# Fitting an antibody to a charged face of protein-glutamate methylesterase

This site on Salinisphaera protein-glutamate methylesterase mixes arginines and acidic residues with exposed backbone and hydrophobic patches. An antibody must cover the greasy parts while replacing the water it strips from the polar ones.

Target sequence: MSESGYAALAIGGSAGSLEVLCGILEGLVSPTRLAVVVCLHTASREIGELCTVLSRHSALPVIEAQESAAVAPNQVHVAGGGYHLLVERAATFALCAGPRIQYARPSIDVLFESMADTYRRRLAGMLLSGANGDGAAGLRAIHRLGGLTIVQSPETASAPEMPQAALKLFAPDRQNTPDQLIDAVRGISRLAR

Starting antibody Fv: VH: QVQLQQSGPRLVRPSQTLSLTCAISGDSISTTAVWWSWIRQSPSRGLEWLGRTTYESSDYNKYAVSVESRITVNPDTSRNQFTLQLNSVTPEDTALYYCARDLRSGGSNNAFEYWGQGTLVTVSS VL: QSALTQPASVSGSPGQSITISCTGTSSDVEVMDGVHWYQQHPDKAPKVLLYEDSKRPSGVSSRFSGSKSGNTASLTISGLQAEDQADYHCQSITLFGGLVFGGGTKLTVL

Co-folded model of the target and the binder:
């Protein structure tokens, strides 16, 4: 295990994840060297409204991730609708008009797989409440490339299908209640390098 | 029921490689979402977790920082077992070695309900 | 040294209650999730006693209970009995996904 700390945190979720995510963002330490990237399945909300809601709970700025922009530390980047969000090896964002994954675009799997390739052991990934299995394969990719893997405990999720899909696929490093997720984010952001 | 049976030499000379095997019965090493671990115990350090593996890939195992440069844990699905290799041993590696399986009940893991019988390994010239 | 600190020994008389503490003392365990407790009798492997702070596996007496407050977990044994004389270990996970054990507590039943 590297002693250098984490560079990035990837968070994915869908149904029932917003309240938990807001709590997680309240846990962030400011300033931090951690870059945070979020992909929520949000079929009916404008990304601007989502960023506004999240900003009320975050000590870090919350912005829509923009193509070719750097994955910046001390910021929360949110995937917009209509395209898959990826992180390239240079730690910059790219957008892709690929097919939907488990009926989703942006897909959590696509984001997590690209971030796993870029950050490897310096990546932590979290998969929250959600109504389908998108993100499970991506979280396993984070695990396979040496990153830390966390799922919300299914018993605490209003839609447990997403964390359950990950647990059926592999053994994540941590299963956490919402309160424990907040504590984990605090620690990850404090120890980020 | 799940049983873990350990085997391997009990005496290893300094600078050599310590190798132990844990054979699994009543369960499959291929069981998803399960970690298989090695843990050791000595009077001076107490219980010390060394590392863990899944059947899926040993390339992404997790190891304790104290031994990560010297340790390998390998799953062997064809024999339903997993192994420990600890290189370049010194007398400070003398300990009682256990293999163990994570407890998965209740949606949490990283607790150990099933333990092997233990193998006392002495590192001495 | 261990990132989880336990008292080296505790003692009690039959019928009493005793408590064993487990405190995270390093940045690696500053966020102490899911503390597990093991009972170990001489010459035997540890046996899980409690998991996730307070949950009991099947077959473990309700005399054993656990709690956690901040960065300290506690194991309480009520109605102390002679067979409770054993070593007790706490265990948790680090923020980096490694596992750590406390130094262990020897319980003597007087």
């Amino acid at each position: 295990m590297s002693e250098s700390g984490y560079a990035a945190l990837a968070i994915g979720g869908s149904a029932g994840s917003l309240e938990v995510l807001c709590g997680i963002l309240e846990g962030l330490v400011s300033p931090t060297r951690l870059a945070v990237v979020v992909c929520l399945h949000t079929a009916s909300r404008e990304i601007g409204e989502l960023c506004t809601v999240l900003s009320r709970h975050s000590a870090l700025p919350v912005i829509e991730a923009q193509e070719s922009a750097a994955v910046a530390p001390n910021q929360v980047h949110v995937a917009g609708g209509g395209y898959h969000l990826l992180v390239e090896r240079a730690a910059t964002f790219a957008l892709c008009a690929g097919p939907r994954i488990q009926y989703a675009r942006p897909s959590i799997d696509v984001l997590f797989e690209s971030m796993a390739d870029t950050y490897r052991r310096r990546l932590a990934g979290m998969l929250l409440s959600g109504a389908n299995g998108d993100g499970a394969a991506g979280l396993r990719a984070i695990h396979r490339l040496g990153g830390l893997t966390i799922v919300q405990s299914p018993e605490t999720a209003s839609a447990p299908e997403m964390p359950q899909a990950a647990l059926k696929l592999f053994a994540p490093d941590r299963q956490n209640t919402p309160d424990q997720l907040i504590d984990a984010v605090r620690g990850i952001s404090r120890l980020a390098r | 029921q799940v049983q873990l049976q350990q085997s391997g030499p009990r005496l290893v000379r300094p600078s050599q490689t310590l190798s132990l095997t844990c054979a699994i019965s009543g369960d499959s090493i291929s069981t998803t979402a399960v970690w298989w671990s090695w843990i050791r115990q000595s009077p001076s350090r107490g219980l010390e977790w060394l590392g863990r593996t899944t059947y899926e890939s040993s390339d992404y195992n997790k190891y304790a920082v104290s031994v990560e440069s010297r340790i390998t844990v390998n799953p062997d699905t064809s024999r339903n077992q997993f192994t420990l290799q600890l290189n370049s041993v010194t007398p400070e590696d003398t300990a009682l070695y256990y293999c163990a399986r994570d407890l998965r009940s209740g949606g949490s893991n990283n607790a150990f309900e099933y333990w092997g019988q233990g193998t006392l390994v002495t590192v001495s010239s | 040294q261990s990132a989880l600190t336990q008292p080296a020994s505790v003692s009690g008389s039959p019928g009493q209650s005793i408590t064993i503490s487990c405190t995270g003392t390093s940045s690696d365990v500053e966020v102490m999730d899911g503390v597990h407790w093991y009972q170990q009798h001489p010459d035997k492997a540890p046996k899980v006693l409690l998991y996730e702070d307070s949950k009991r596996p099947s077959g473990v007496s309700s005399r054993f209970s656990g709690s956690k407050s901040g960065n300290t977990a506690s194991l309480t044994i009520s109605g102390l009995q002679a067979e409770d004389q054993a070593d007790y270990h706490c265990q948790s996970i680090t923020l980096f996904g490694g596992l750590v054990f406390g130094g262990g507590t020897k319980l003597t039943v007087l």

Every structure here, like every gain, loss or tie, is computed rather than measured. Numbering is sequential along each chain, and each variant is compared with the reference, the best design so far.

## 1. What does heavy-chain p.Glu56Asp do?

Glu56, in CDR-H2, forms a salt bridge with target Arg140.

Prediction: The modelled interaction gets stronger, and this becomes the reference. Asp56 pairs with target Arg144, heavy-chain Asp59 takes over Arg140, and heavy-chain Tyr60 reaches target Arg121. The shorter acid may let the loop settle more favorably.

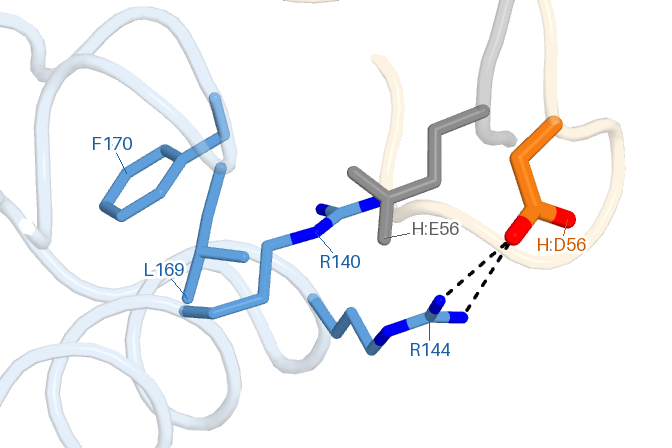
Heavy-chain p.Glu56Asp, old side chain gray and new orange, with target Arg140 and Arg144 in blue. Throughout, dashed lines are the polar contacts of just the one model drawn; the discussion ignores those that don't recur across predictions.

## 2. How does heavy-chain p.Asn109Tyr fare?

Asn109, in CDR-H3, grazes target Arg174 and Gln175.

Prediction: Predicted binding is much weaker. Tyr109 hydrogen-bonds to the Gln175 backbone, but CDR-H2 loses its new links to target Arg140 and Arg121, suggesting that the ring disturbs the wider fit.

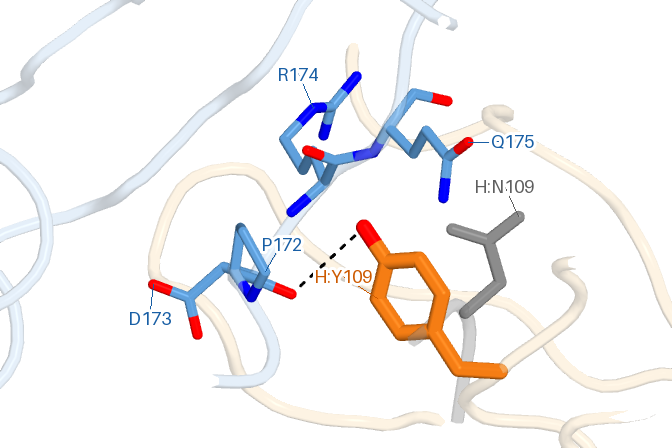
Heavy-chain p.Asn109Tyr with target Arg174 and Gln175.

## 3. What about heavy-chain p.Asp56Ile + p.Tyr60Phe?

Asp56 pairs with target Arg144. Tyr60 lies against target Arg121 and Gly146, hydrogen-bonding to the former.

Prediction: The pair is predicted to destabilize the complex greatly. No reliable pose emerges. Removing both carboxylate and hydroxyl plausibly suits these arginines poorly, though neither swap can be blamed alone.

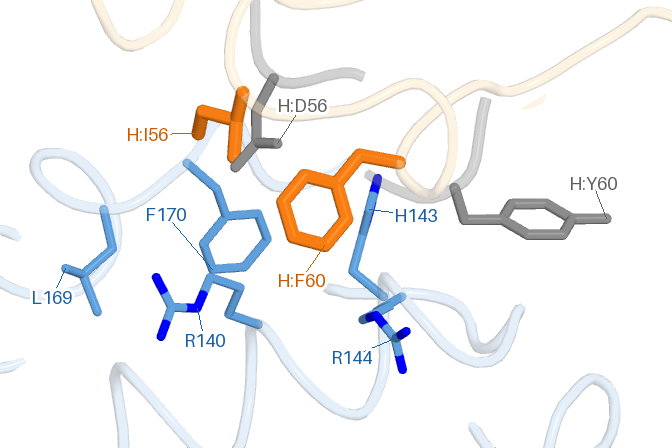
Heavy-chain p.Asp56Ile + p.Tyr60Phe near target Arg140 and Arg144, with the old binder overlaid on the new pose.

## 4. What follows from light-chain p.Val31Tyr + p.Phe96Met?

Val31, in CDR-L1, rests on target Asp183; Phe96, in CDR-L3, covers target Tyr6 and Leu191.

Prediction: Predicted binding is essentially unchanged, so the reference stays. Tyr31 adds contact with target Arg186 and a hydrogen bond to Arg190, while Met96 trades target Leu191 for Ser4. Gains and losses may cancel.

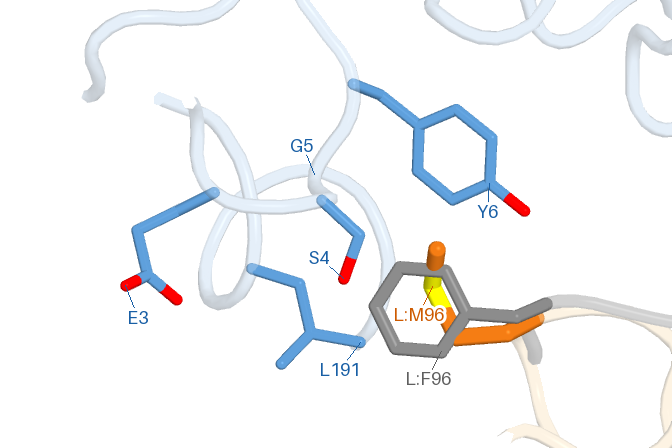
Light-chain p.Phe96Met with target Ser4, Tyr6 and Leu191.

## 5. What does heavy-chain p.Gly107Ile do?

Gly107, in CDR-H3, only brushes target Gln175.

Prediction: This is expected to be a much weaker binder. Ile107 adds no real contact, and CDR-H2 loses links to target Arg140 and Arg121. The loop may need glycine's small size or flexibility.

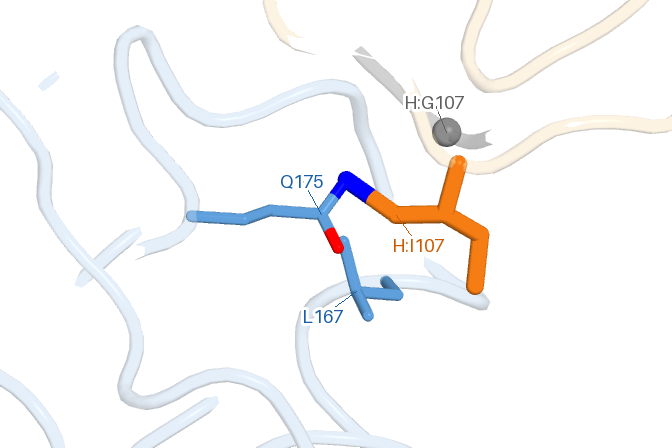
Heavy-chain p.Gly107Ile with target Leu167 and Gln175.

## 6. How about heavy-chain p.Val34Trp + light-chain p.Ser27Gln?

Both positions are peripheral: Val34, in CDR-H1, skims target Ala171, and Ser27, in CDR-L1, skims target Arg190 and Leu191.

Prediction: The modelled interaction gets far weaker. Neither newcomer gains a firm contact, the pose shifts, and heavy-chain Tyr60 leaves target Arg121. Added bulk may force the move.

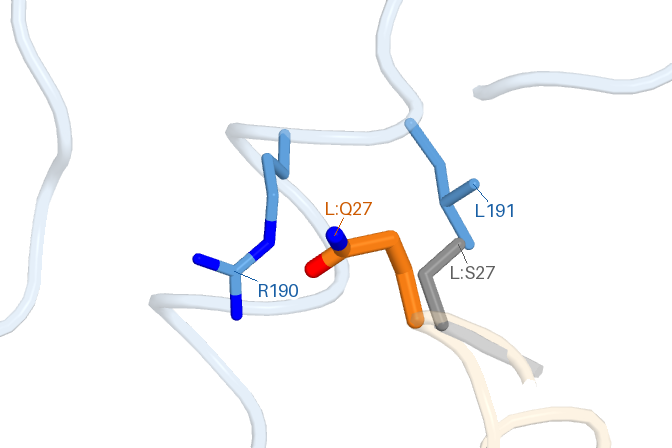
Light-chain p.Ser27Gln with target Arg190 and Leu191.

## 7. What happens with light-chain p.Leu95Asp?

Leu95, in CDR-L3, nestles against Ala184, Gly187 and Leu191 on a target helix, while its backbone hydrogen-bonds to target Tyr6.

Prediction: The swap is predicted to impair binding severely. The complex has no dependable pose, probably because burying a charge against this nonpolar patch is costly.

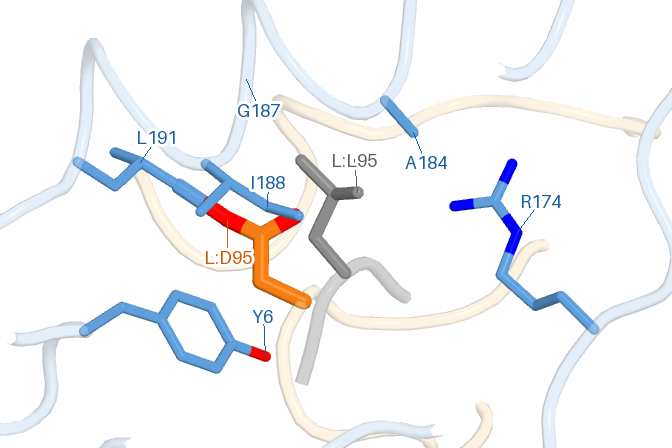
Light-chain p.Leu95Asp with target Ala184, Gly187 and Leu191.

## 8. How does heavy-chain p.Ser108Trp fare?

Ser108, in CDR-H3, has marginal contact with target Gln175.

Prediction: Predicted binding is far weaker. Trp108 finds no stable partner. Heavy-chain Arg104 gains a hydrogen bond to the target Pro172 backbone, but heavy-chain Asp59 loses target Arg140. The ring seems to unsettle the interface without contributing to it.

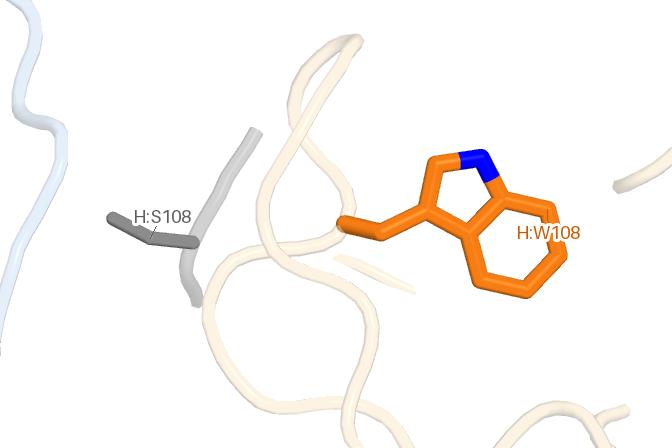
Heavy-chain p.Ser108Trp, with the old binder overlaid on the new pose and no target residue close enough to draw.

## 9. What about heavy-chain p.Trp35Arg + p.Ser108Ile?

Trp35, in CDR-H1, lies across target Ala171 and Asp173, while Ser108 grazes target Gln175.

Prediction: The modelled interaction gets weaker. Arg35 hydrogen-bonds to the target backbone at Ala171 and Pro172; Ile108 makes no lasting contact. Those bonds may not replace aromatic packing, although either swap could be responsible.

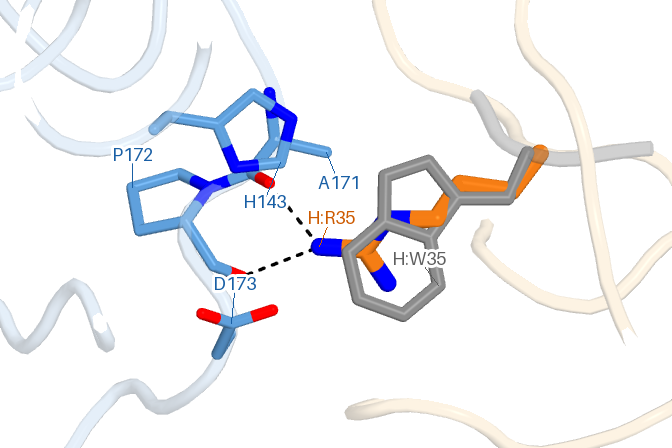
Heavy-chain p.Trp35Arg with target Ala171, Pro172 and Asp173.

## 10. What follows from light-chain p.Thr94Asn + p.Gly98Arg?

In CDR-L3, Thr94 brushes target Arg174, and Gly98 has no consistent partner.

Prediction: The pair is predicted to stabilize the complex, and both swaps join the reference. Asn94 still only brushes Arg174. Arg98 forms a salt bridge with target Glu3, which may offset the repulsion from nearby target Arg121, but this variant cannot divide the credit.

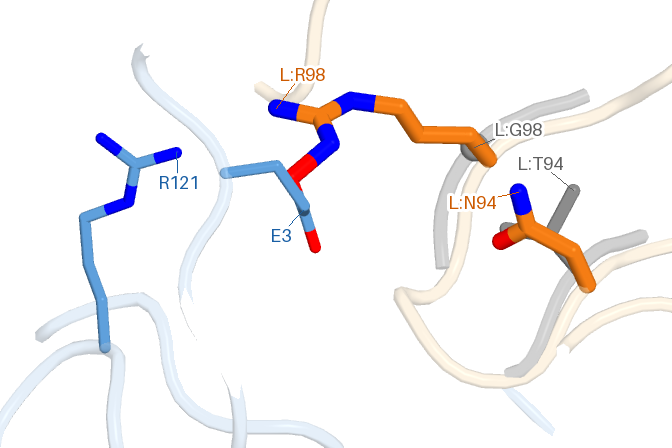
Light-chain p.Thr94Asn + p.Gly98Arg with target Glu3 and Arg121.

## 11. How about heavy-chain p.Thr32Leu + light-chain p.Gly97Ile?

Thr32, in CDR-H1, skims target Lys168 and Leu169. Gly97, in CDR-L3, scarcely meets target Leu148 and Asp173.

Prediction: A much weaker binder is expected. Leu32 stays peripheral, while Ile97 presses against Leu148 and Asp173. Heavy-chain Lys62 loses its salt bridge to Asp173, so isoleucine may be crowding a charge that needs partners.

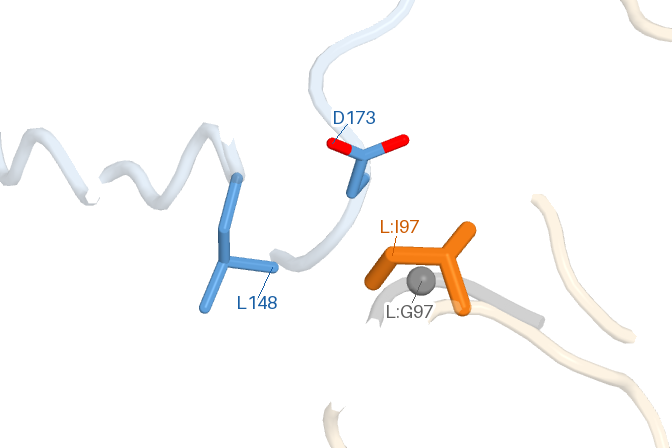
Light-chain p.Gly97Ile with target Leu148 and Asp173.

## 12. What does light-chain p.Asn94Thr do?

Asn94 lightly touches target Arg174. This reversal restores threonine while keeping light-chain Arg98.

Prediction: Predicted binding is weaker, so Asn94 contributes in this background and stays. Thr94 touches Arg174 just as lightly. CDR-H2 contacts rearrange, but nothing local explains the difference.

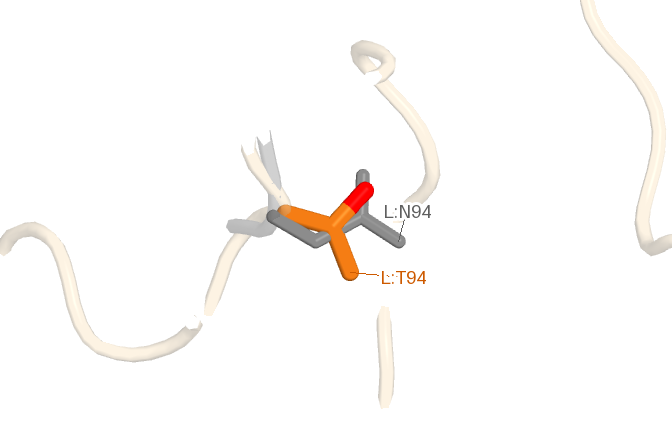
Light-chain p.Asn94Thr, with no target residue close enough to draw.

## 13. What happens with heavy-chain p.Asp56Glu + p.Tyr60Phe?

In the current reference, Asp56 pairs with target Arg140. Tyr60 hydrogen-bonds to target Arg121 and the Arg144 backbone, and rests on Leu145 and Gly146.

Prediction: These swaps are predicted to impair binding. Glu56 keeps Arg140, but Phe60 moves to target His143 and Arg144, and heavy-chain Asp59 and Glu68 lose their salt bridges. The longer acid, the missing hydroxyl or both may undo the network.

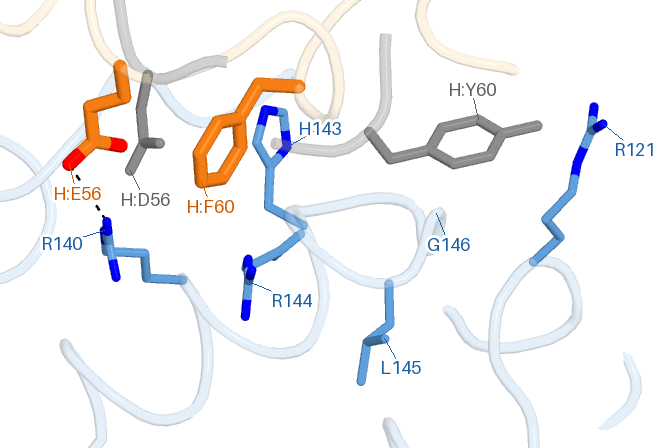
Heavy-chain p.Asp56Glu + p.Tyr60Phe with target Arg121, Arg140, His143 and Arg144.

## 14. How does heavy-chain p.Tyr55Val fare?

Tyr55, in CDR-H2, makes glancing contact with target Arg140.

Prediction: The modelled interaction gets weaker. Val55 has no steady partner. Heavy-chain Asp56 gains target His143 and Arg144, but heavy-chain Asp59 loses Arg140 and Tyr60 loses its bond to target Arg121. Tyr55 may help shape the loop.

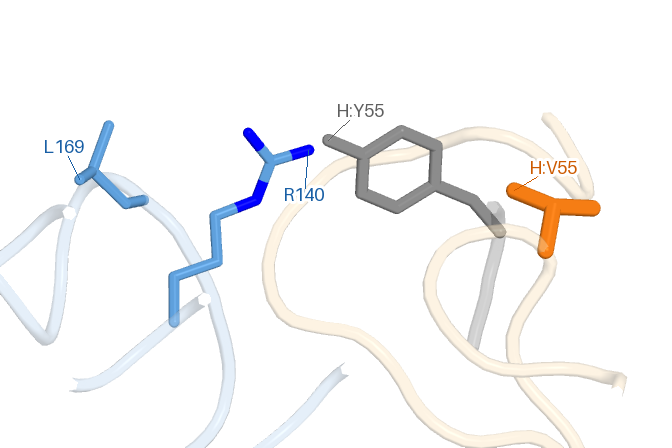
Heavy-chain p.Tyr55Val with target Arg140 and Leu169.

## 15. What about heavy-chain p.Thr32Asn + p.Gly107Arg?

Thr32 grazes target Lys168 and Leu169, and Gly107 grazes target Gln175.

Prediction: This variant is expected to be a weaker binder. Asn32 hydrogen-bonds to the Lys168 backbone and Arg107 pairs with target Glu155, yet CDR-H2 loses bonds to target Arg121, Arg140 and Arg144. Those losses apparently outweigh the additions.

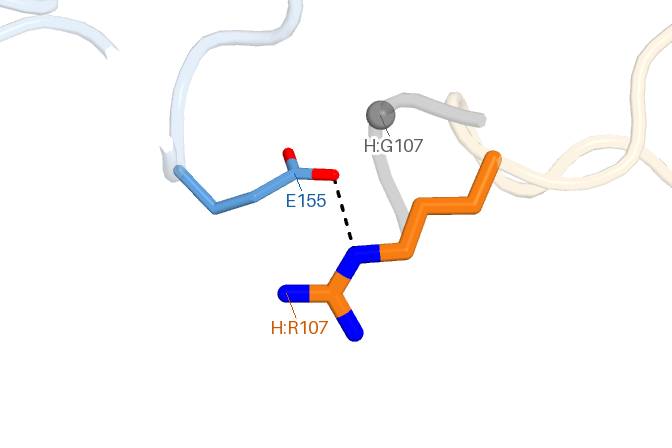
Heavy-chain p.Gly107Arg near target Glu155, with the old binder overlaid on the new pose.

## 16. What follows from heavy-chain p.Ala33Pro + light-chain p.Asp33Arg?

Ala33, in CDR-H1, skims target Leu167, Phe170 and Ala171. Asp33, in CDR-L1, forms a salt bridge with target Arg174 and hydrogen-bonds to Asn176.

Prediction: The combination is predicted to destabilize the complex. Pro33 settles against Leu167 and Ala171, while Arg33 turns to target Asp179, Gln180 and Asp183. Its new salt bridge with Asp183 may not repay the lost one, though proline could also contribute.

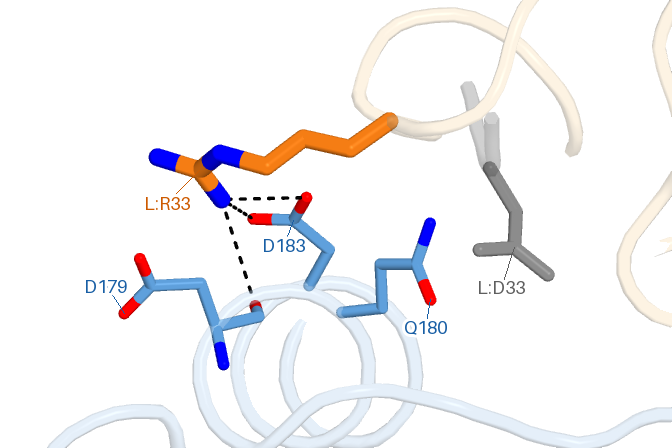
Light-chain p.Asp33Arg near target Asp179, Gln180 and Asp183, with the old binder overlaid on the new pose.

## 17. How about heavy-chain p.Trp35Ser + light-chain p.Phe96Ser?

Trp35 rests on target Ala171 and hydrogen-bonds to its backbone. Phe96 spans target Glu3, Gly5, Tyr6 and Leu191.

Prediction: Predicted binding is weaker. Ser35 holds no stable contact, and Ser96 retains only Glu3. Serine is probably too small to replace the rings, although the two effects cannot be separated.

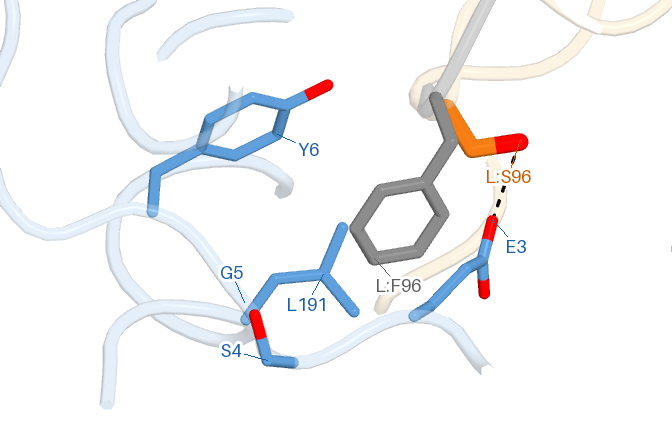
Light-chain p.Phe96Ser with target Glu3, Tyr6 and Leu191.

## What the predictions favor

The best design is variant 10, carrying heavy-chain p.Glu56Asp and light-chain p.Thr94Asn + p.Gly98Arg. Its interface is modelled confidently, and its predicted binding is much stronger than that of the starting antibody.

Final sequence: VH: QVQLQQSGPRLVRPSQTLSLTCAISGDSISTTAVWWSWIRQSPSRGLEWLGRTTYDSSDYNKYAVSVESRITVNPDTSRNQFTLQLNSVTPEDTALYYCARDLRSGGSNNAFEYWGQGTLVTVSS VL: QSALTQPASVSGSPGQSITISCTGTSSDVEVMDGVHWYQQHPDKAPKVLLYEDSKRPSGVSSRFSGSKSGNTASLTISGLQAEDQADYHCQSINLFGRLVFGGGTKLTVL

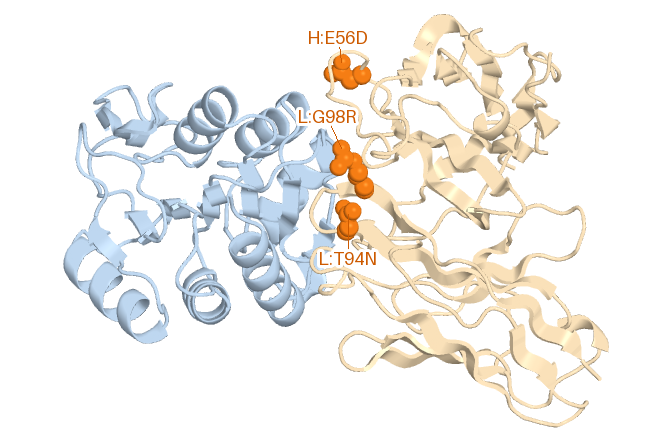
The final complex, with the target pale blue, the binder pale orange and the changed side chains as orange spheres.

The predictions favor charged partners for the target's charges. Heavy-chain Asp56 and Asp59 face target Arg140, heavy-chain Glu68 joins Tyr60 at target Arg121, and light-chain Glu30 and Asp33 meet target Arg190 and Arg174. Conversely, heavy-chain Arg52 and Lys62 pair with target Asp173, and light-chain Arg98 with target Glu3.

They also favor hydrophobic cover from light-chain Leu95 and Phe96 around target Leu191, and from heavy-chain Trp35 on target Ala171. Heavy-chain Tyr55 and light-chain Asn94 are preferred despite little direct contact.

The models argue against an acid at light-chain 95 and added bulk at heavy-chain 107 to 109. Many variants with weaker predicted binding gain a local contact while losing part of the CDR-H2 network, so judge each new contact by what happens across the whole interface.